User: The target is a 2'-5' RNA ligase from Actinomycetes, possibly just one domain of it, and the binder is a nanobody.

Target sequence: MEPTQTALIVPIPEAEEAVGRFRASLDRAAGWGVPAHVTVLYPFLPPQQIDEQVLAVLHQTIAGIPRFDVTLTHVGWFGDTVVWLAPQPDRPFRELTTAVWRQFPEAPPYAGAHSDVVPHLTIGHDAAKPMLRHAAKTVAAHLPIRTAVDRVRLIAGTPDISPWGKLCEIPLGATPQAPAGTGFEAATA

Starting nanobody: QVQLVESGGGLVQAGGSLRLACIASGRPVSDYLMAWFRQAPGKEREFVAAITPNTGTTYYGESVKGRFTISRDNAKNTVYLQMNRLKPEDTAVYFCAAEGGFFYDIRSDKLMNFWGQGTQVTVSS

Computed backbone of the complex, before any changes:
């Protein structure tokens, strides 16, 4: 089956111990082979439009955002039907989304459905409320979860037909350096 | 791929009732968030109702709450919209839609992956 959609995600392997078994039963994306992640931009461009030039622009754009540390700090909810983990700080994820969208204005986040996109790692959705609350409580006992974000993954698939597959990994820019002296330890004002 | 076909539209007097059906083929309706949208001439497409795939939780647009009921019959692979106490303002083409994607948004027509062709509902005064 040829893919019809793509997404840009940041996999968070450090979250898998805490969320993996819950995602397996409560998150449809896990059934499609998508690991625990924070979404940068979905839907991105159709797969047919992703040529060498698009990939070069993606690489350049994402390389402009320094790699960063983030901590999953607390459980969040959209209404009472979606339970997720909040990254702190969430601003680098928002900057990633904005940077890609600026370069590809034809691919607004969530097809333009939302004016404010909240970075999050989904645990589960559309399940009995006691199951979602149990997942939330159990996963909360694993917090905080520290991770380092150094790449974005481009994935492709078809919404009603699994699995989604990796097209490529795109590295973020270098870690910001502390100010250095002129070849020796120098204090800056 | 899921294919969606609406039926049950027509002309009805104000205060009357209609039941729309959305018959799915290719995939079970229980795999999707299923929704009804409507579009009156010259207006934006408007969210009417949705039913979630696993729990069957229902949601309604403010203008139809209390009058319309969405339901699902998995054995017939069909989603229904029962429309009661119809008003002339309910006149529109009604579309069945399905969301099977990444993000779960019950109200956005922009994230629906599959659409029926629509059925006309006309409410006369």
């Amino acid at each position: 089956m040829e893919p019809t959609q793509t997404a840009l995600i940041v996999p968070i392997p450090e979250a898998e111990e805490a969320v993996g078994r819950f995602r397996a039963s409560l998150d449809r994306a896990a059934g499609w082979g998508v690991p625990a992640h924070v979404t940068v931009l979905y839907p991105f461009l159709p797969p047919q439009q992703i040529d060498e030039q698009v990939l070069a622009v993606l690489h350049q754009t994402i390389a402009g955002i320094p790699r960063f540390d983030v901590t999953l700090t607390h459980v969040g909810w959209f209404g009472d039907t979606v339970v997720w983990l909040a990254p702190q700080p969430d601003r680098p994820f928002r900057e990633l989304t904005t940077a890609v969208w600026r370069q590809f204005p034809e691919a607004p986040p969530y097809a333009g459905a939302h004016s404010d996109v909240v970075p999050h790692l989904t645990i589960g959705h559309d399940a009995a409320k006691p199951m979602l609350r149990h997942a939330a409580k159990t996963v909360a006992a694993h917090l905080p979860i520290r991770t380092a974000v150094d790449r974005v993954r481009l994935i492709a698939g078809t919404p009603d037909i699994s699995p989604w597959g990796k097209l490529c990994e795109i590295p973020l820019g270098a870690t910001p350096q502390a100010p250095a002296g002129t070849g020796f330890e120098a204090a800056t004002a | 791929q899921v294919q969606l076909v609406e039926s049950g539209g027509g002309l009805v007097q104000a205060g009357g009732s209609l039941r729309l059906a959305c018959i799915a083929s290719g995939r079970p309706v229980s795999d999707y968030l299923m929704a009804w949208f409507r579009q009156a001439p010259g207006k934006e497409r408007e969210f009417v109702a949705a039913i979630t795939p696993n729990t069957g939780t229902t949601y309604y647009g403010e203008s139809v709450k209390g009058r319309f009921t969405i339901s699902r019959d998995n054995a017939k692979n069909t989603v229904y919209l029962q429309m009661n106490r119809l008003k002339p303002e309910d006149t529109a083409v009604y579309f069945c839609a399905a969301e099977g994607g990444f993000f779960y948004d019950i109200r956005s027509d922009k994230l629906m992956n599959f659409w029926g062709q629509g059925t006309q509902v006309t409410v006369s005064s």

Where does the nanobody sit?

Reply: Its CDR3 reaches into a largely hydrophobic patch around the target's Val34, Tyr42 and Trp164 and runs past Tyr110 and His114. CDR2 meets the target's Asp126, and CDR1 meets Arg28 and Asp160. Numbering is sequential along each chain, with no antibody scheme. All structures and binding effects here come from computation, not from experiment.

User: What does D105L do? The binder's Asp105, in CDR3, hydrogen-bonds to the target's His114.

Reply: Predicted binding is stronger, and this variant becomes the baseline. Leucine packs against His114 in place of the hydrogen bond. A carboxylate is costly to pull out of water, so that bond may not have paid for keeping a charge here.

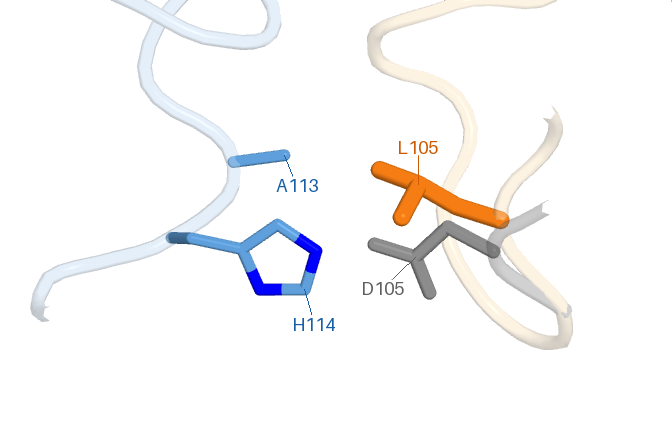
D105L beside the target's Ala113 and His114, with the old side chain gray, the new one orange and target residues blue. In every panel, a dashed line is a polar contact in that particular model; only those that persist from model to model count as bonds in the text.

User: And F102P? Phe102 of CDR3 lies against the target's Ala29, Trp32, Tyr42 and Trp164.

Reply: The edit is computed to be highly favorable and is carried forward. Proline keeps Ala29, Trp32 and Trp164, and exchanges Tyr42 for Val34. Its compact ring probably suits this hydrophobic pocket while holding the loop's backbone in a shape that fits.

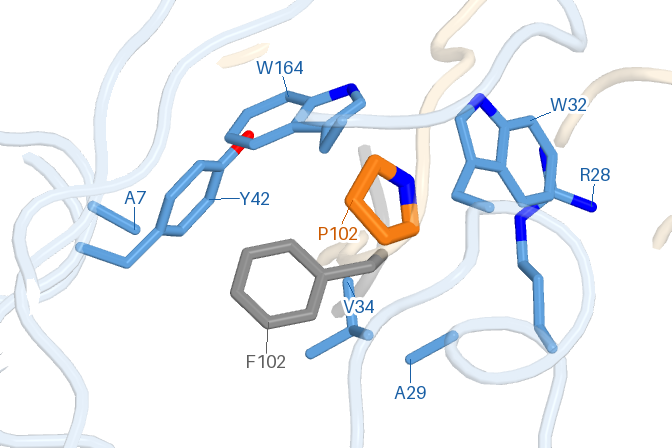
F102P among the target's Ala29, Trp32, Val34, Tyr42 and Trp164.

User: Next door, the binder's Phe103 packs against the target's Tyr42. How does F103N fare?

Reply: Predicted binding is much weaker, so phenylalanine stays. Asparagine only grazes Tyr42. A short polar amide is likely a poor substitute for a broad ring against an aromatic surface.

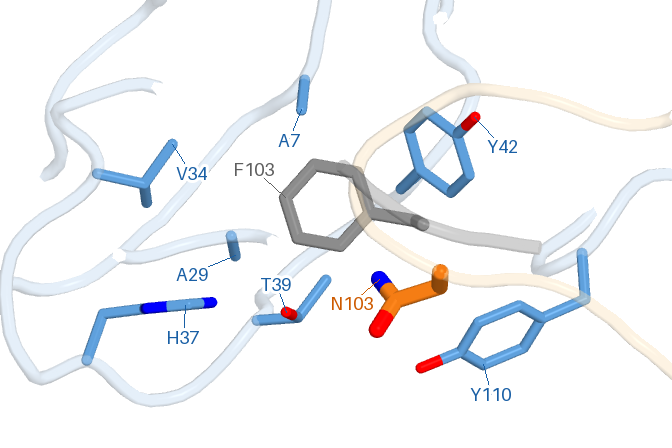
F103N near the target's Val34, His37 and Tyr42.

User: What about N54E in CDR2? Asn54 packs on the target's Asp126, hydrogen-bonds to it through its own backbone, and also bonds to the aspartate's backbone.

Reply: This is computed to be unfavorable and is dropped. Glutamate keeps the packing and the bond from its own backbone, but loses the one to the target's backbone. Its side chain cannot donate a hydrogen bond as asparagine's can, and it may be repelled by Asp126.

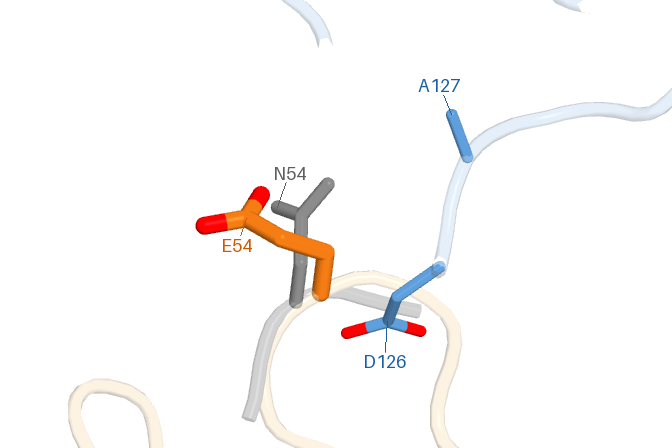
N54E beside the target's Asp126 and Ala127.

User: Gly100 in CDR3 only brushes the target's Arg28 and Pro159. What happens with G100L?

Reply: Predicted binding becomes far weaker, and the baseline stands. Leucine packs on the target's Trp32, Pro159 and Asp160, but the binder's Gly101 loses its backbone hydrogen bonds to Arg28 and Pro159. The added bulk seems to push the loop off its seat.

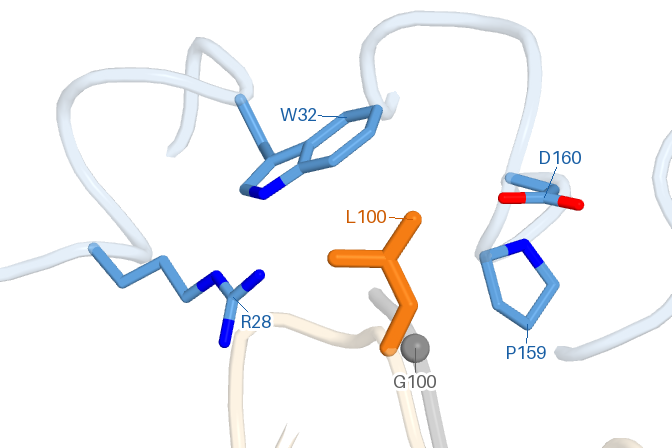
G100L with the target's Arg28, Trp32, Pro159 and Asp160.

User: How about D31M? Asp31 in CDR1 makes a backbone hydrogen bond to the target's Arg28.

Reply: With methionine, predicted binding is weaker, so aspartate remains. The backbone bond survives and the binder's Arg27 gains a salt bridge to the target's Asp160, but the binder's Tyr104 loses its hydrogen bond to Asp126. That indirect loss might matter, though the contacts at position 31 itself offer no explanation.

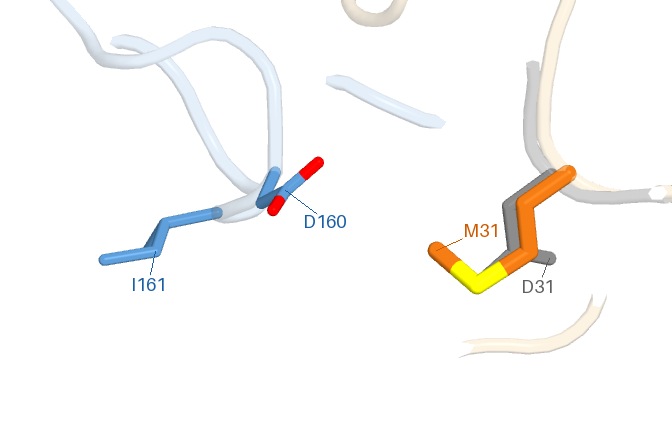
D31M with the target's Asp160 and Ile161.

User: The binder's Leu105 now rests on the target's Tyr110 and His114. What does L105G do?

Reply: It is computed to be favorable, and the baseline now carries F102P with glycine at 105. Glycine has no steady target contact, but the binder's Phe103 gains packing on Ile155 and Trp164, and its Thr52 on Asp126. Since glycine outdoes leucine, which outdid aspartate, contact with His114 from here looks dispensable. Shedding the charge may help, and backbone freedom may then let the loop settle.

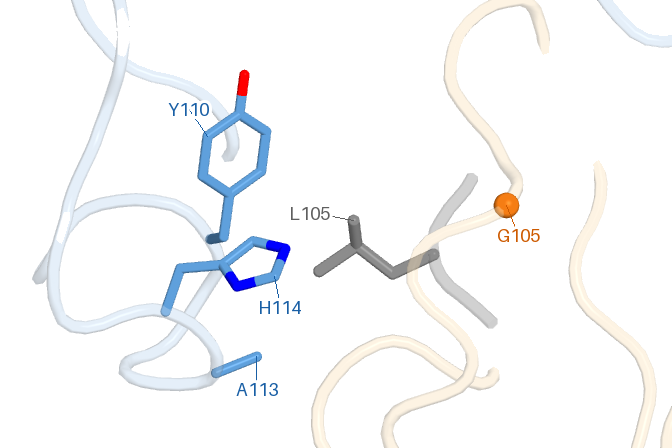
L105G near the target's Tyr110, Ala113 and His114.

User: And P102I? The binder's proline touches the target's Ala29, Trp32, Val34 and Trp164.

Reply: Predicted binding is much weaker, and proline is retained. Isoleucine touches the same residues and Tyr42 too, yet the binder's Gly101 loses its bond to Pro159, and Phe103 comes away from Val34 and Ile155. With both phenylalanine and isoleucine trailing proline, backbone shape probably matters more here than hydrophobic bulk.

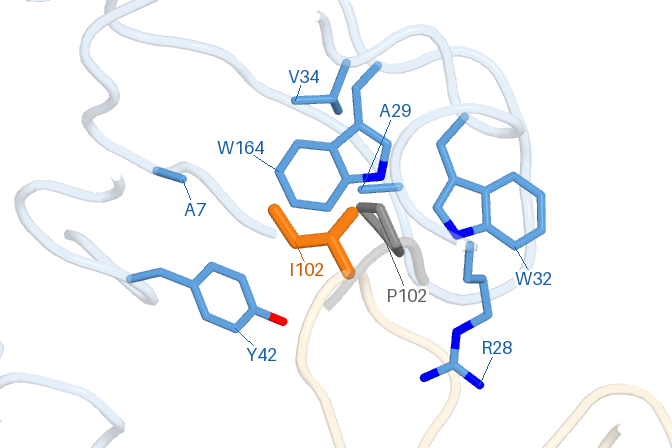
P102I among the target's Ala29, Trp32, Val34, Tyr42 and Trp164.

User: Tyr32 in CDR1 hydrogen-bonds to the target's Asp160. What comes of Y32H?

Reply: The swap is computed to be strongly unfavorable and is set aside. Histidine still bonds to Asp160 and packs on it, but the binder's Gly101 and Tyr104 lose their hydrogen bonds to Pro159 and Asp126, respectively. Perhaps the shorter ring reaches Asp160 only by shifting the whole nanobody.

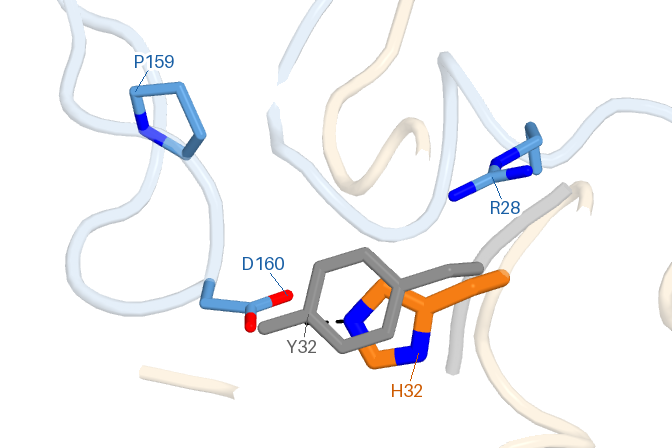
Y32H with the target's Arg28, Pro159 and Asp160.

User: What about T52S? Thr52 in CDR2 hydrogen-bonds to the target's Asp126 and packs against it.

Reply: Predicted binding is about the same, so the baseline keeps threonine. Serine holds the hydrogen bond and gives up the packing, suggesting that the hydroxyl matters more than the methyl group.

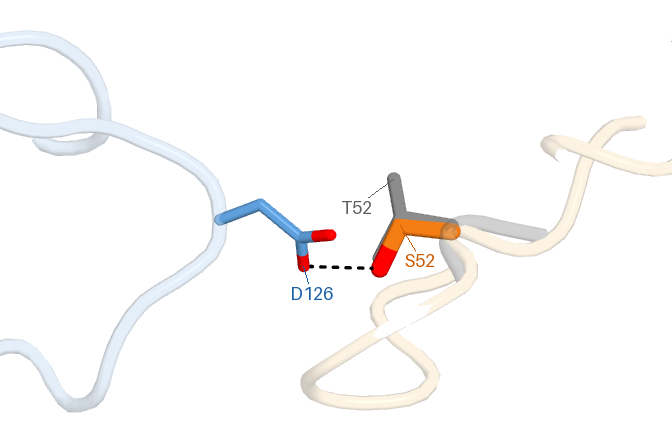
T52S beside the target's Asp126.

User: The binder's Thr55 bonds to the target's Asp126 through backbone and side chain, and packs on Asp126 and Ala127. What does T55H change?

Reply: The edit is computed to be roughly neutral and is not adopted. Histidine keeps the backbone bond, loses the side-chain bond and extends its packing to the target's Ala128. The loss and the gain may cancel.

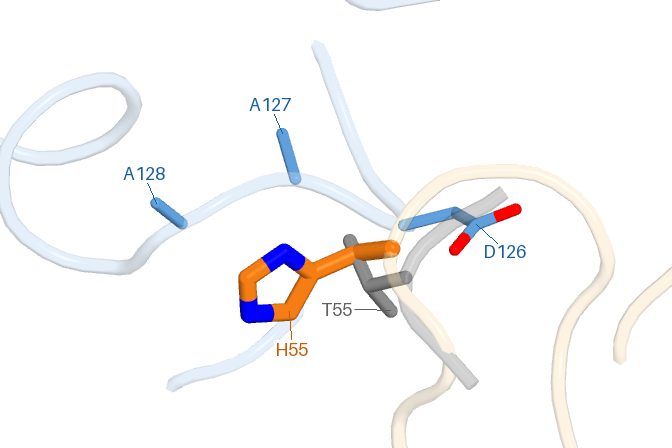
T55H along the target's Asp126, Ala127 and Ala128.

User: And Y104R? Tyr104 in CDR3 packs on the target's Arg28, His125 and Asp126, and hydrogen-bonds to Asp126.

Reply: Arginine leaves predicted binding far weaker, so tyrosine stays. Only the His125 packing remains, and no salt bridge forms with Asp126. The binder's Gly101 also loses its bond to Arg28, while Pro102 and Phe103 leave Val34. Tyrosine likely offers the right pairing of flat ring and hydroxyl, whereas a positive charge may be unwelcome beside the target's Arg28.

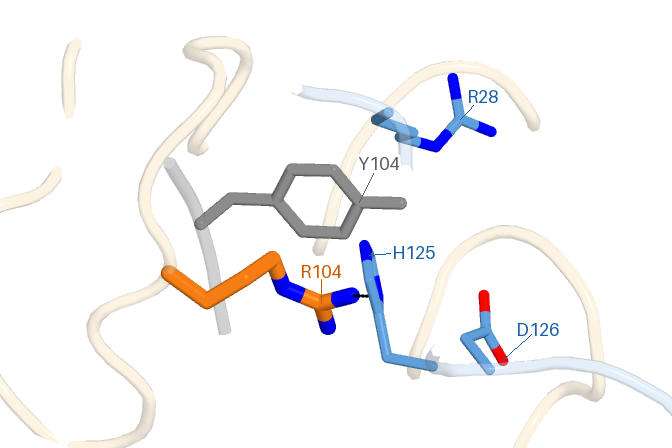
Y104R with the target's Arg28, His125 and Asp126.

User: What does T52H do to the binder's Thr52, with its hydrogen bond and packing on the target's Asp126?

Reply: It is computed to be very unfavorable, leaving the baseline as it is. Histidine packs on Asp126 but makes no hydrogen bond. Together with the serine result, this points to a spot suited to a small hydroxyl side chain.

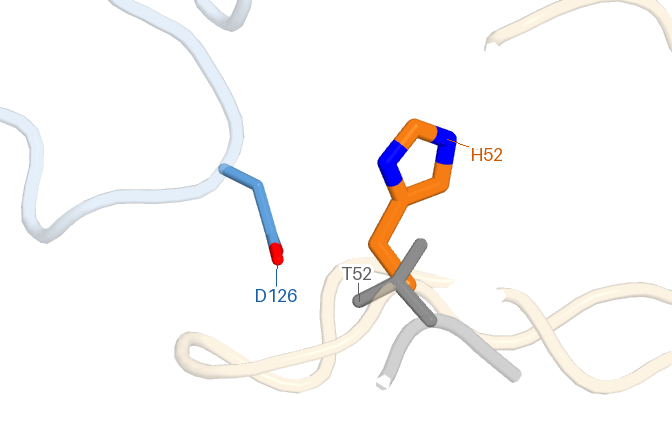
T52H beside the target's Asp126.

User: The backbone of the binder's Gly101 hydrogen-bonds to the target's Arg28 and to the backbone of Pro159. How does G101M fare?

Reply: Predicted binding is much weaker, and glycine is kept. The variant has no reliable modelled pose, so its contacts are unknown. Plausibly, a backbone this close to the target leaves no room for a long side chain.

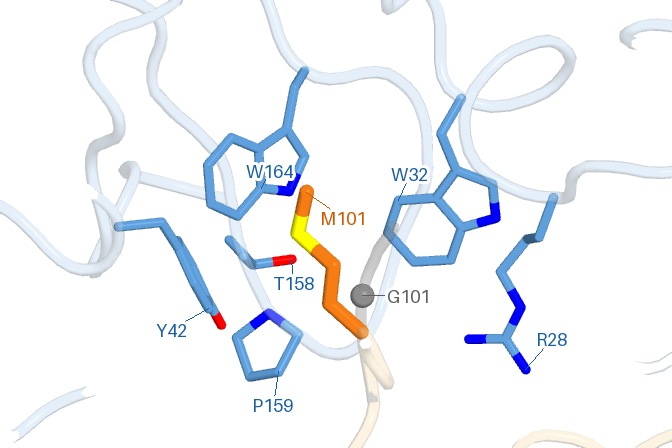
G101M laid onto the earlier design's pose, near the target's Arg28, Trp32, Pro159 and Trp164.

User: Tyr59 in CDR2 makes only glancing contact with the target's Thr81. What about Y59N?

Reply: This is computed to be strongly unfavorable and is discarded. Asparagine has no lasting target contact, and the binder's Asn54 stops packing on Asp126. Such small changes hardly explain the size of the effect, though the tyrosine might support CDR2.

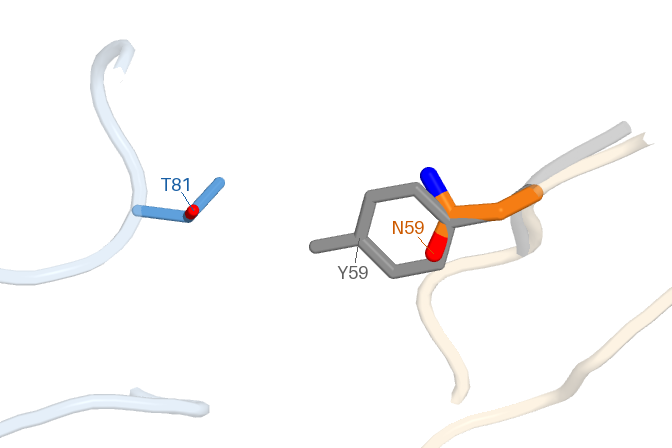
Y59N near the target's Thr81.

User: And P53G? The binder's Pro53 lightly touches the target's Arg28 and Asp126.

Reply: Predicted binding is far weaker, so proline remains. Glycine makes no steady contact, the binder's Asn54 loses its packing and its bond to the backbone of Asp126, and Asp31 loses its bond to Arg28. Proline's stiffness probably keeps CDR2 aligned with the target.

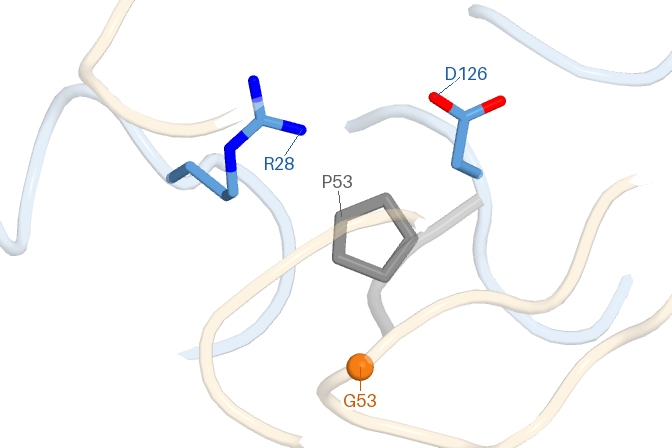
P53G with the target's Arg28 and Asp126.

User: Ser108 in CDR3 just skims the target's Ala113. What does S108V do?

Reply: Valine is computed to be highly unfavorable and is not kept. No trustworthy pose emerges, so contacts cannot account for it. A branched, nonpolar side chain might disturb the fold of this part of CDR3.

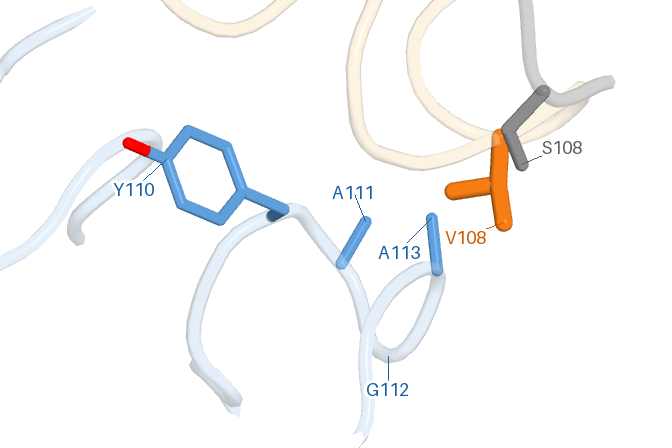
S108V laid onto the earlier design's pose, near the target's Tyr110, Ala111, Gly112 and Ala113.

User: What about G100L on the present baseline, with glycine at 105? The binder's Gly100 still only brushes the target's Arg28 and Pro159.

Reply: Predicted binding is again much weaker, and the baseline holds. Leucine packs on the target's Trp32, Pro159 and Asp160 as before, while the binder's Gly101 loses its bond to Pro159 and Tyr104 lets go of Asp126. In both settings, the new packing appears to displace more useful contacts.

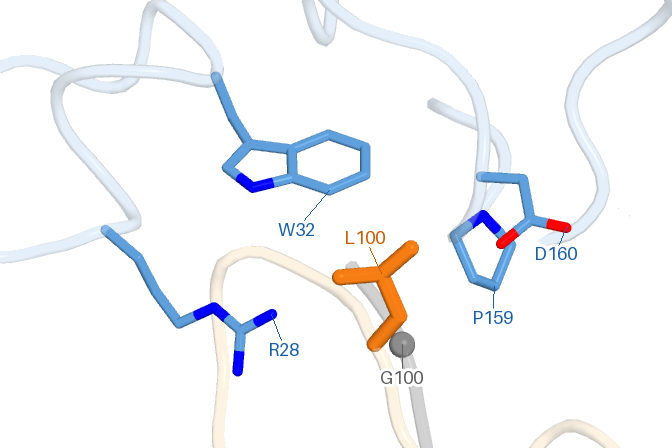
G100L on this baseline, with the target's Arg28, Trp32, Pro159 and Asp160.

User: Which design comes out best?

Reply: The one carrying F102P/D105G relative to the start. Its predicted binding is much stronger than the starting nanobody's, and its interface is modelled with confidence.

Final sequence: QVQLVESGGGLVQAGGSLRLACIASGRPVSDYLMAWFRQAPGKEREFVAAITPNTGTTYYGESVKGRFTISRDNAKNTVYLQMNRLKPEDTAVYFCAAEGGPFYGIRSDKLMNFWGQGTQVTVSS

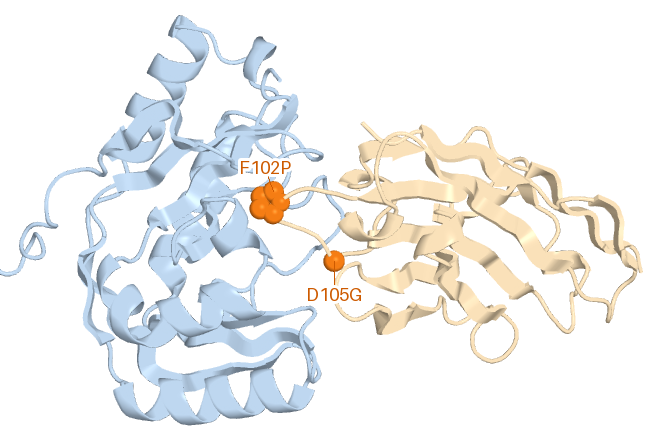
The whole final complex, with the target pale blue, the binder pale orange and the positions that differ from the start marked by orange spheres.

User: So what does this target want from a binder?

Reply: The predictions favor a precisely shaped CDR3. Glycines at binder positions 100 and 101 let the backbone approach the target's Arg28 and Pro159. Proline at 102 fits among Ala29, Trp32, Val34 and Trp164, phenylalanine at 103 covers Val34, Tyr42, Ile155 and Trp164, and tyrosine at 104 spans Arg28, His125 and Asp126. Glycine does best of the residues tried at 105, despite making no steady contact.

In CDR2, they favor neutral hydrogen-bond donors around the target's Asp126: threonine or serine at 52 and asparagine at 54, with proline between them. Position 55 accepts threonine or histidine. In CDR1, tyrosine at 32 is preferred for meeting the target's Asp160.

They argue against bulk at 52, 100 or 101, a small polar residue at 103, a negative charge at 54 and arginine at 104. The binder's Asp31, Tyr59 and Ser108 are also best left alone, although their contacts do not show why. Extra packing is not worth seeking when it costs the hydrogen bonds that seat the loops.